# Mutating a nanobody against a PTS transporter subunit

Our target is the PTS lactose/cellobiose transporter subunit IIA from Holdemania.

Target sequence: MTAEQLEEICFQIITYAGEARSCFIEALRHAKDADKTKARALLAEGNQHLIEAEKVHMQLIQREANDEPVEIKMILMHAEDLMMSADTIHILIEELIPLL

Starting nanobody, numbered sequentially along the chain: EVQLLESGGGLVQPGGSLRLSCAASGFIFIDDILSWVRQAPGKGPEWVSGINVIRGTIYYADSVKGRFTISRDNSKNTLYLQMNSLRAEDTAVYYCARHHRFPSEKEGNYRGQGTLVTVSS

This is the structural model for those sequences.
Amino acid sequence: MTAEQLEEICFQIITYAGEARSCFIEALRHAKDADKTKARALLAEGNQHLIEAEKVHMQLIQREANDEPVEIKMILMHAEDLMMSADTIHILIEELIPLL
Amino acid sequence: EVQLLESGGGLVQPGGSLRLSCAASGFIFIDDILSWVRQAPGKGPEWVSGINVIRGTIYYADSVKGRFTISRDNSKNTLYLQMNSLRAEDTAVYYCARHHRFPSEKEGNYRGQGTLVTVSS
């Protein structure tokens, strides 16, 4: 895998995970305003973005499992952090919305 | 320390089925994906299937899609691989593996000792 190919994969992960996290945060905002229908729609949209991020991320997981690991770079660390952040926020907001 | 122990391998005829188990001990929460990886004699490792432990999302390699099913039992801290319609090319040592997180992961990949699956007539 070239450095350019790794950067493209990481950029896709960052884009999808960032969009997912934004959707989840906006879902909470709508739920706070008693619009739980819009909140649920935003949760579903964010989850679709997160699924796309995970599909791209699986390319890196498969390479590692095949003993073809990628070089650790700051952009890869950012992609991993943003994906984990989006996953965590999704779970928390799903638990929080019914309490509002 | 995390330990992974595979079991359930054996000799089976083509078209047969086997269920593999992976018992985990010393489990830690930072792993995102648990996987099955196989290595046929004289070949490199091949990723087979994985499961996201947080979201429950499941993935398969094209070579096994529709024939293999990954699952887990969190109460027993155990990962499973149900293998149906087995073929000679499925002959391999099967490992369960956890994938470490970047950048906080200081330990390497964790795999068990493996369990041998032999598919022959």

Every structure and binding outcome here is a computer model's prediction, and none is measured.

## D to Y at position 32, Y to I at position 59

We begin with binder D32, in CDR1, which grazes target M84, and binder Y59, in CDR2, which hydrogen-bonds to target E54 and rests against M58. Given both mutations, the binder is predicted to bind about the same, so the start remains our incumbent, the best design so far.

Y32 finds no stable partner, while I59 touches target K55 and M58 but cannot make the hydrogen bond. The binder shifts, and new contacts elsewhere may compensate.

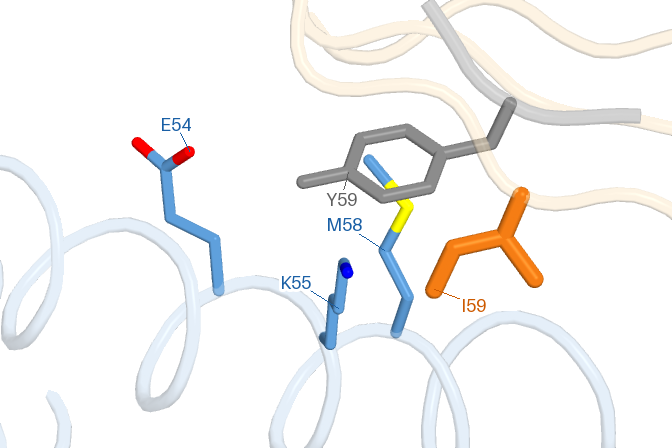
Y to I at position 59, old side chain gray and new orange, with target E54, K55 and M58 in blue. Here and below, any dashes link polar atoms that lie close in one sampled model; the text counts only contacts that most of the models share.

## S to V at position 35, R to Y at position 101

Binder S35 only brushes target I61, while R101, in CDR3, lies against target M84. With these mutations, the binder is now predicted to bind less readily, and we keep neither.

The model cannot place this variant with confidence, so we have no contacts to explain the loss.

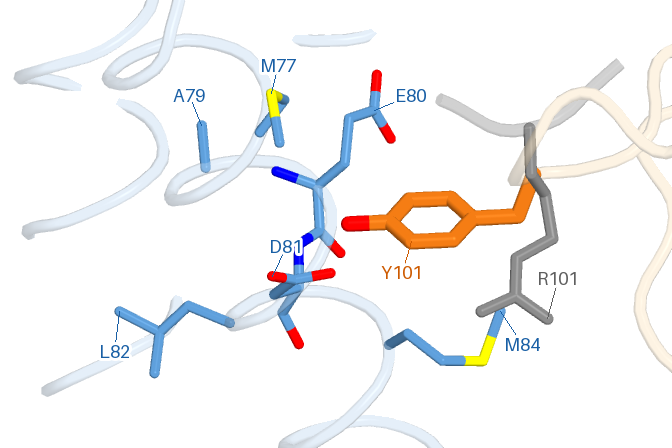
R to Y at position 101, overlaid on the earlier pose, near target E80, D81 and M84.

## F to R at position 102, K to R at position 106

In CDR3, F102 sits against target I72 and E80, and K106 has no lasting contact. If we introduce arginine at both, what we expect to see is tighter binding. This variant becomes the incumbent.

R102 forms a salt bridge with target D81 and touches M84, while R106 pairs with target E80. Positive charge plausibly suits this acidic patch, though we cannot divide the credit.

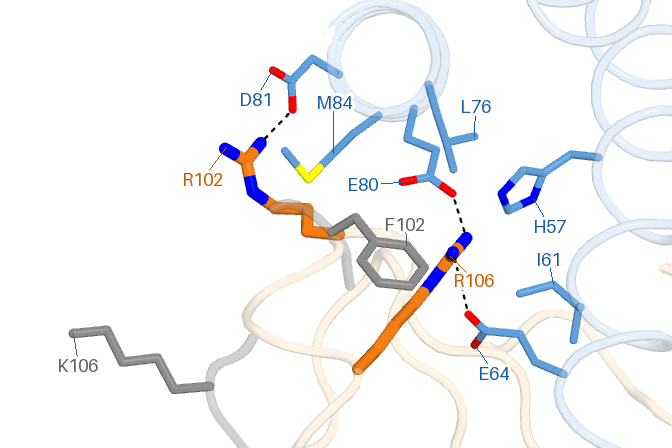
F to R at position 102 and K to R at position 106, with target E80, D81 and M84.

## R to W at position 55, R to H at position 101

In the incumbent, CDR2's R55 has a salt bridge to target E54, a hydrogen bond to N47 and contact with L50. Binder R101 pairs with target D87 and touches H57 and M83. Together, these mutations are predicted to disfavor complex formation, so the incumbent stays.

W55 lies against target H90 and I91, and H101 keeps only target H57. Losing both salt bridges is the probable cost.

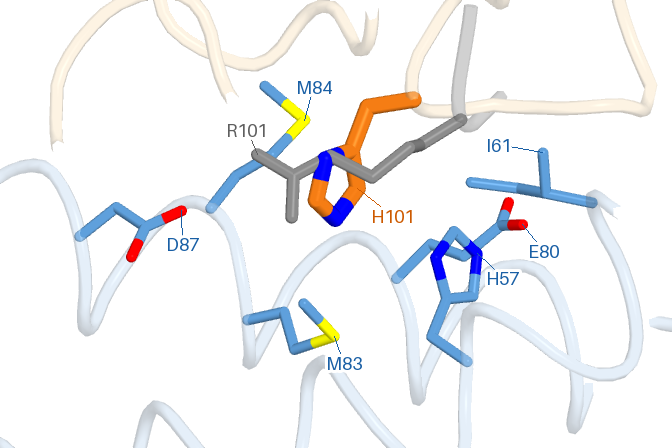
R to H at position 101, with target H57, M83 and D87.

## R to K at position 55, Y to N at position 59

Binder R55 and Y59 both engage target E54, and the tyrosine also covers target K55 and M58. The variant bearing both mutations is predicted to underperform the incumbent by a wide margin, and we drop it.

The binder's new K55 hydrogen-bonds to target N47 and H90 but makes no salt bridge, and N59 reaches only target M58. Binder N52 loses its hydrogen bond to E54 too, which suggests the polar network around that glutamate matters.

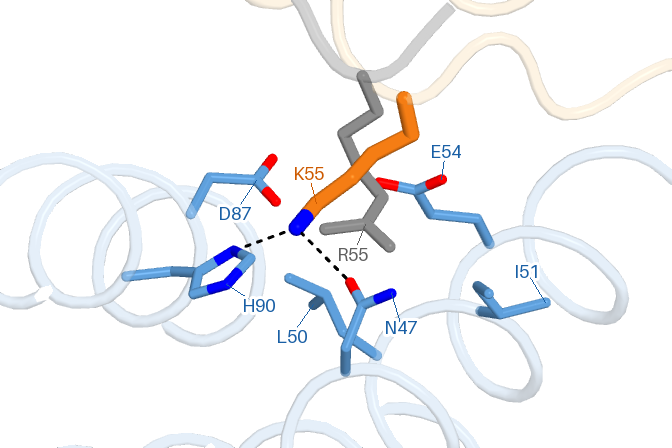
R to K at position 55, with target N47, E54 and H90.

## I to L at position 54, H to L at position 99

Binder I54, in CDR2, just reaches target I91, while H99, in CDR3, rests on target I61 and A65. Given leucine at both, the binder is expected to bind much as before. The incumbent holds.

L54 settles against target D87 and I91, whereas L99 only skims the histidine's partners. Small gains and losses may cancel.

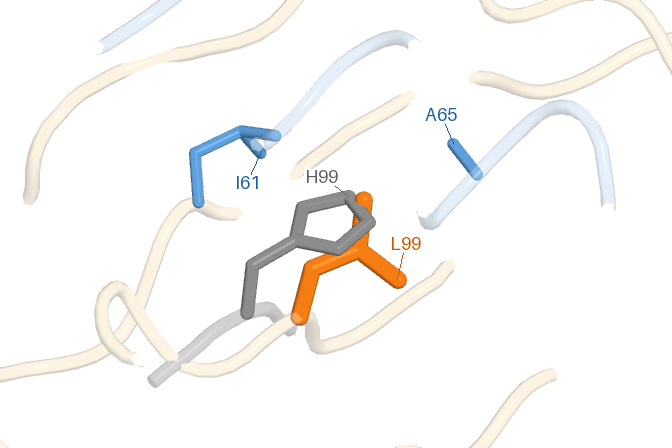
H to L at position 99, with target I61 and A65.

## I to V at position 33, R to Y at position 102

CDR1's I33 touches target M58, and binder R102 pairs with target D81 beside M84. Carrying both mutations, the binder is modelled to bind about as readily, and the incumbent stays.

V33 contacts target M58 and I61, and Y102 lies against target E80 and M84. That packing may offset the missing salt bridge.

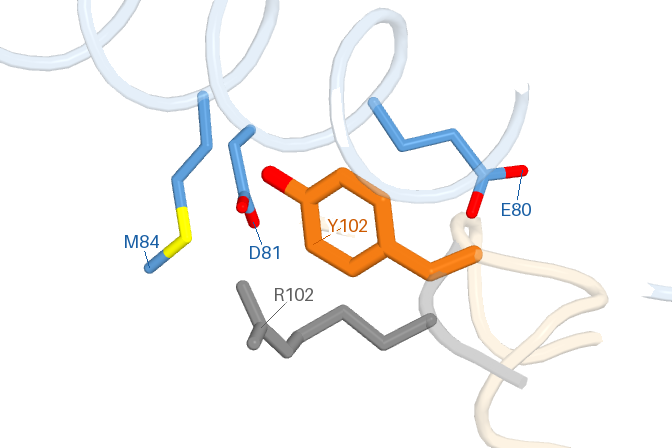
R to Y at position 102, with target E80, D81 and M84.

## N to I at position 52

Now take CDR2's N52, which touches target E54 and hydrogen-bonds to it. Isoleucine here is predicted to favor complex formation, and we carry it forward.

I52 gives up the hydrogen bond but stays against E54. Nearby, binder I33 gains target I61, and binder I54 gains target D87 and T88. Better packing may outweigh the lost bond, since E54 has other polar partners.

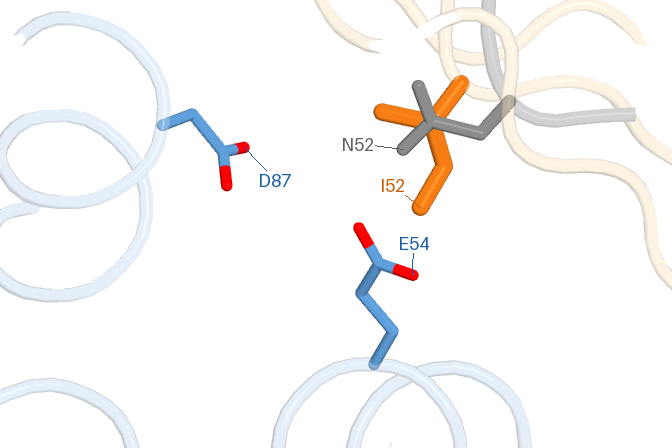
N to I at position 52, with target E54 and D87.

## D to Y at position 32, H to L at position 99

Binder D32 now has no stable contact, and H99 still rests on target I61 and A65. If we introduce these mutations together, what we expect is much tighter binding. Both enter the incumbent.

Y32 has no steady partner either, and L99 keeps the histidine's neighbours. Elsewhere in CDR3, R101 gains a backbone hydrogen bond to target H57, and P103 meets target I61. Leucine may suit this nonpolar patch, but each mutation appears earlier in a pair with no net effect, and the contacts do not fully explain so large a gain.

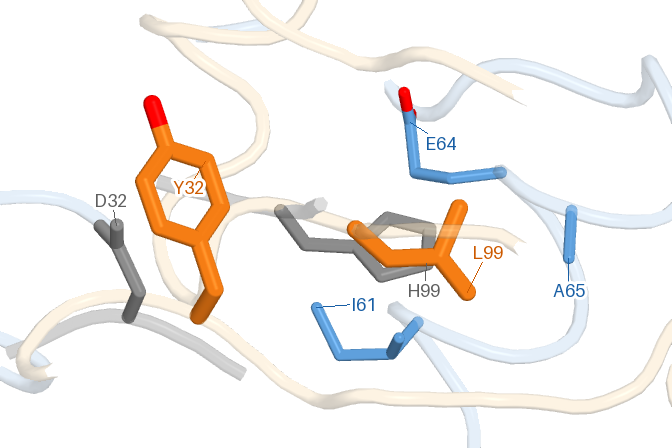
H to L at position 99 and D to Y at position 32, with target I61, E64 and A65.

## I to F at position 33, Y to N at position 59

Binder I33 contacts target M58 and I61, while Y59 spans target E54, K55 and M58. The variant bearing this pair is predicted to fall far below the incumbent, which stays.

F33 keeps the same partners, but N59 again retains only M58. Both variants with this asparagine fare badly, suggesting it is too short to stand in for tyrosine, although neither isolates it.

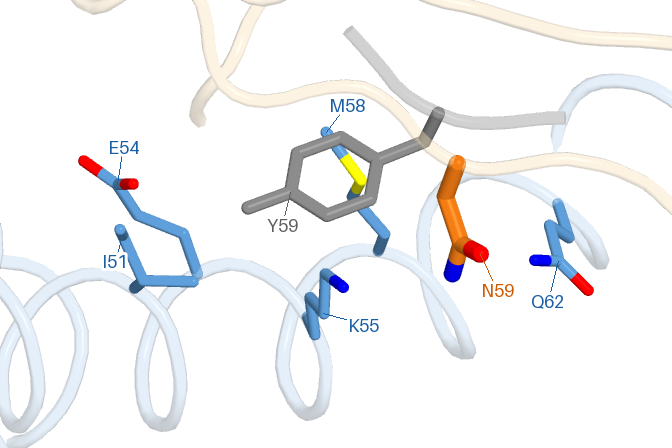
Y to N at position 59, with target E54, K55 and M58.

## R to F at position 106

Binder R106 now forms a salt bridge with target E64, hydrogen-bonds to the backbone of V70 and touches I72. Given phenylalanine here, the binder is predicted to bind worse, so we keep arginine.

F106 makes no lasting contact, presumably because its ring offers neither charge nor a hydrogen-bond donor.

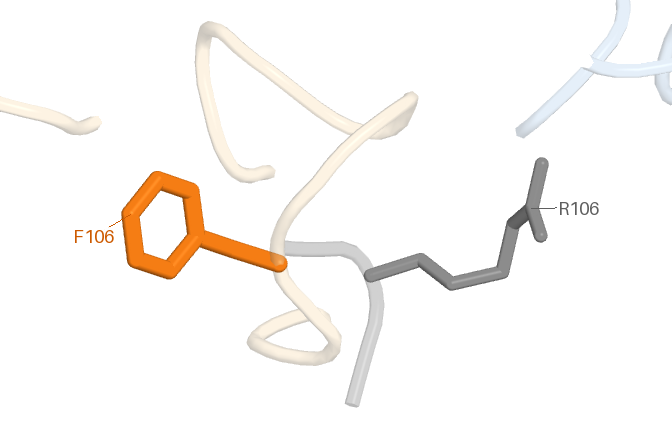
R to F at position 106, with the old binder overlaid on the new pose and no target residue near enough to draw.

## I to H at position 54, R to I at position 106

Binder I54 leans on target I91, and R106 holds target E64, V70 and I72. With both replaced, the binder is expected to bind less readily. The incumbent stands.

H54 keeps I91 and adds a hydrogen bond to target D87, but binder R55 loses its salt bridge there. I106 has no stable partner. Either loss could contribute.

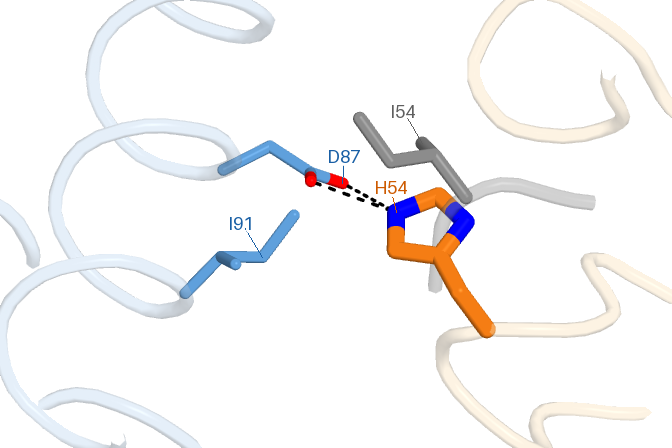
I to H at position 54, with target D87 and I91.

## T to Q at position 57, H to L at position 100

CDR2's T57 hydrogen-bonds to target E54, and CDR3's H100 grazes target I61. If we introduce both mutations, what we expect is much looser binding, so we set them aside.

Q57 trades E54 for target I51, and L100 still only grazes I61. Binder L99 also loses target I61 and A65, so both loops may be at fault.

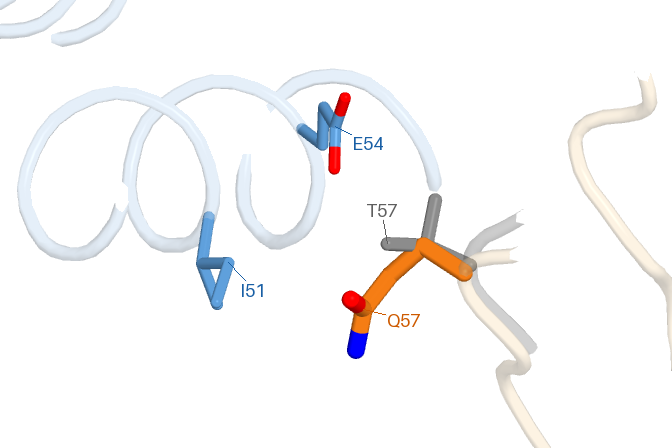
T to Q at position 57, with target I51 and E54.

## S to W at position 104

CDR3's S104 sits against target I72. Tryptophan here is predicted to disfavor complex formation strongly, and serine stays.

W104 actually touches more of the target: I72, L76, M77 and E80. But binder L99 comes off target I61 and A65, and P103 comes off target V70. The bulky ring seems to unseat its own loop.

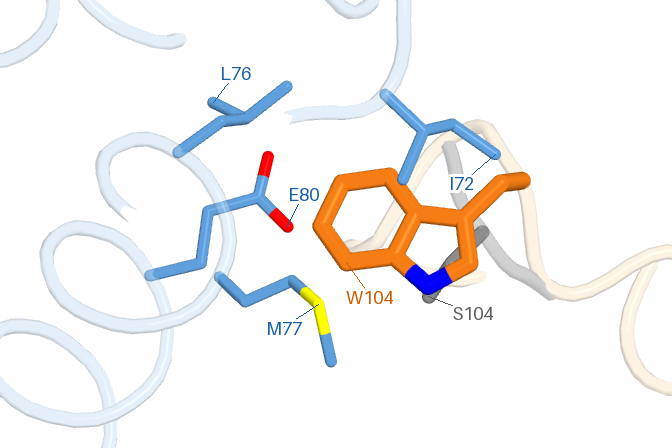
S to W at position 104, with target I72, L76, M77 and E80.

## T to L at position 57, R to F at position 101

Binder T57 hydrogen-bonds to target E54, while R101 pairs with target D87 and contacts H57 and M84. The variant bearing these mutations is predicted to trail the incumbent badly, and we drop it.

L57 touches target I51 and E54 without a hydrogen bond, and binder Y59 loses E54 altogether. F101 keeps the backbone bond and lies against target H57, M83 and M84, but has no salt bridge. Packing apparently cannot replace these polar links.

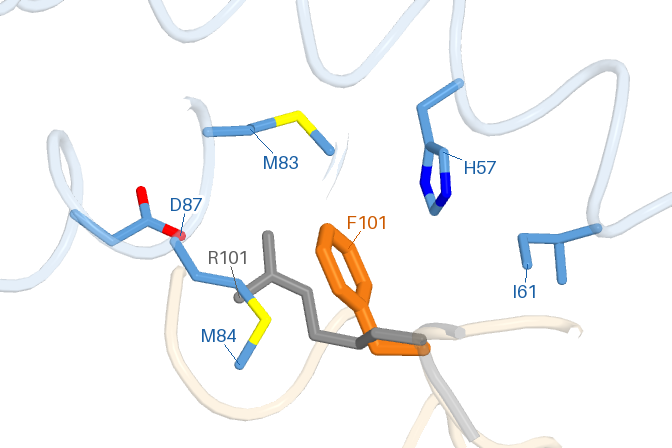
R to F at position 101, with target H57, M83, M84 and D87.

## D to N at position 31, T to N at position 57

CDR1's D31 brushes target M84, and binder T57 rests against target E54 with a hydrogen bond. Given asparagine at both, the binder is expected to bind worse, so neither is kept.

N31 has no steady contact. N57 preserves the hydrogen bond, so threonine's shape may matter too, but the contacts leave the cause unclear.

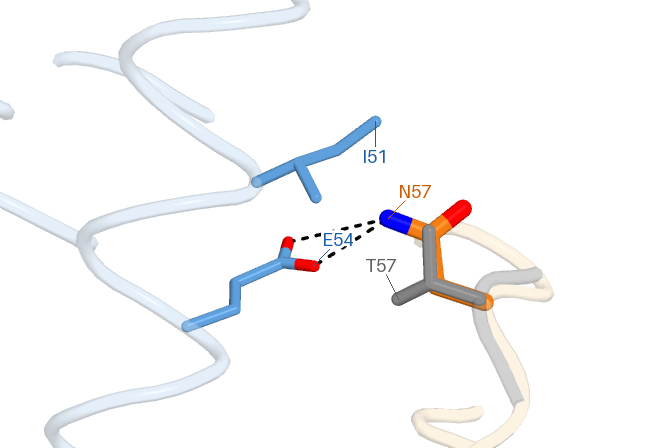
T to N at position 57, with target I51 and E54.

## What this target wants from a binder

Our best design combines D to Y at position 32, N to I at position 52, H to L at position 99, F to R at position 102 and K to R at position 106. It is predicted to bind far better than the start, with a confidently modelled interface.

Final sequence: EVQLLESGGGLVQPGGSLRLSCAASGFIFIDYILSWVRQAPGKGPEWVSGIIVIRGTIYYADSVKGRFTISRDNSKNTLYLQMNSLRAEDTAVYYCARLHRRPSEREGNYRGQGTLVTVSS

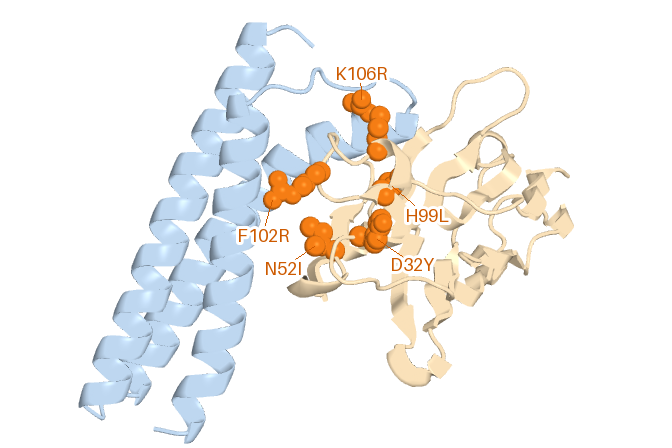
The final complex, target pale blue and binder pale orange, with side chains that differ from the start as orange spheres.

The predictions favor nonpolar packing over target M58, I61 and A65, supplied by binder I33, I52, L99 and framework W47. Around target E54, they favor arginine at binder position 55 and the hydroxyls of T57 and Y59.

In CDR3, they favor arginines facing acids: R101 with target D87, R106 with target E64, and R102 with target D81. The evidence is most direct for position 106, while position 102 appears to tolerate tyrosine.

They argue against tryptophan at position 104, asparagine at position 59, and trading the arginines at 55, 101 or 106 for uncharged side chains. Above all, they favor keeping the whole loop seated over adding contacts at any one residue.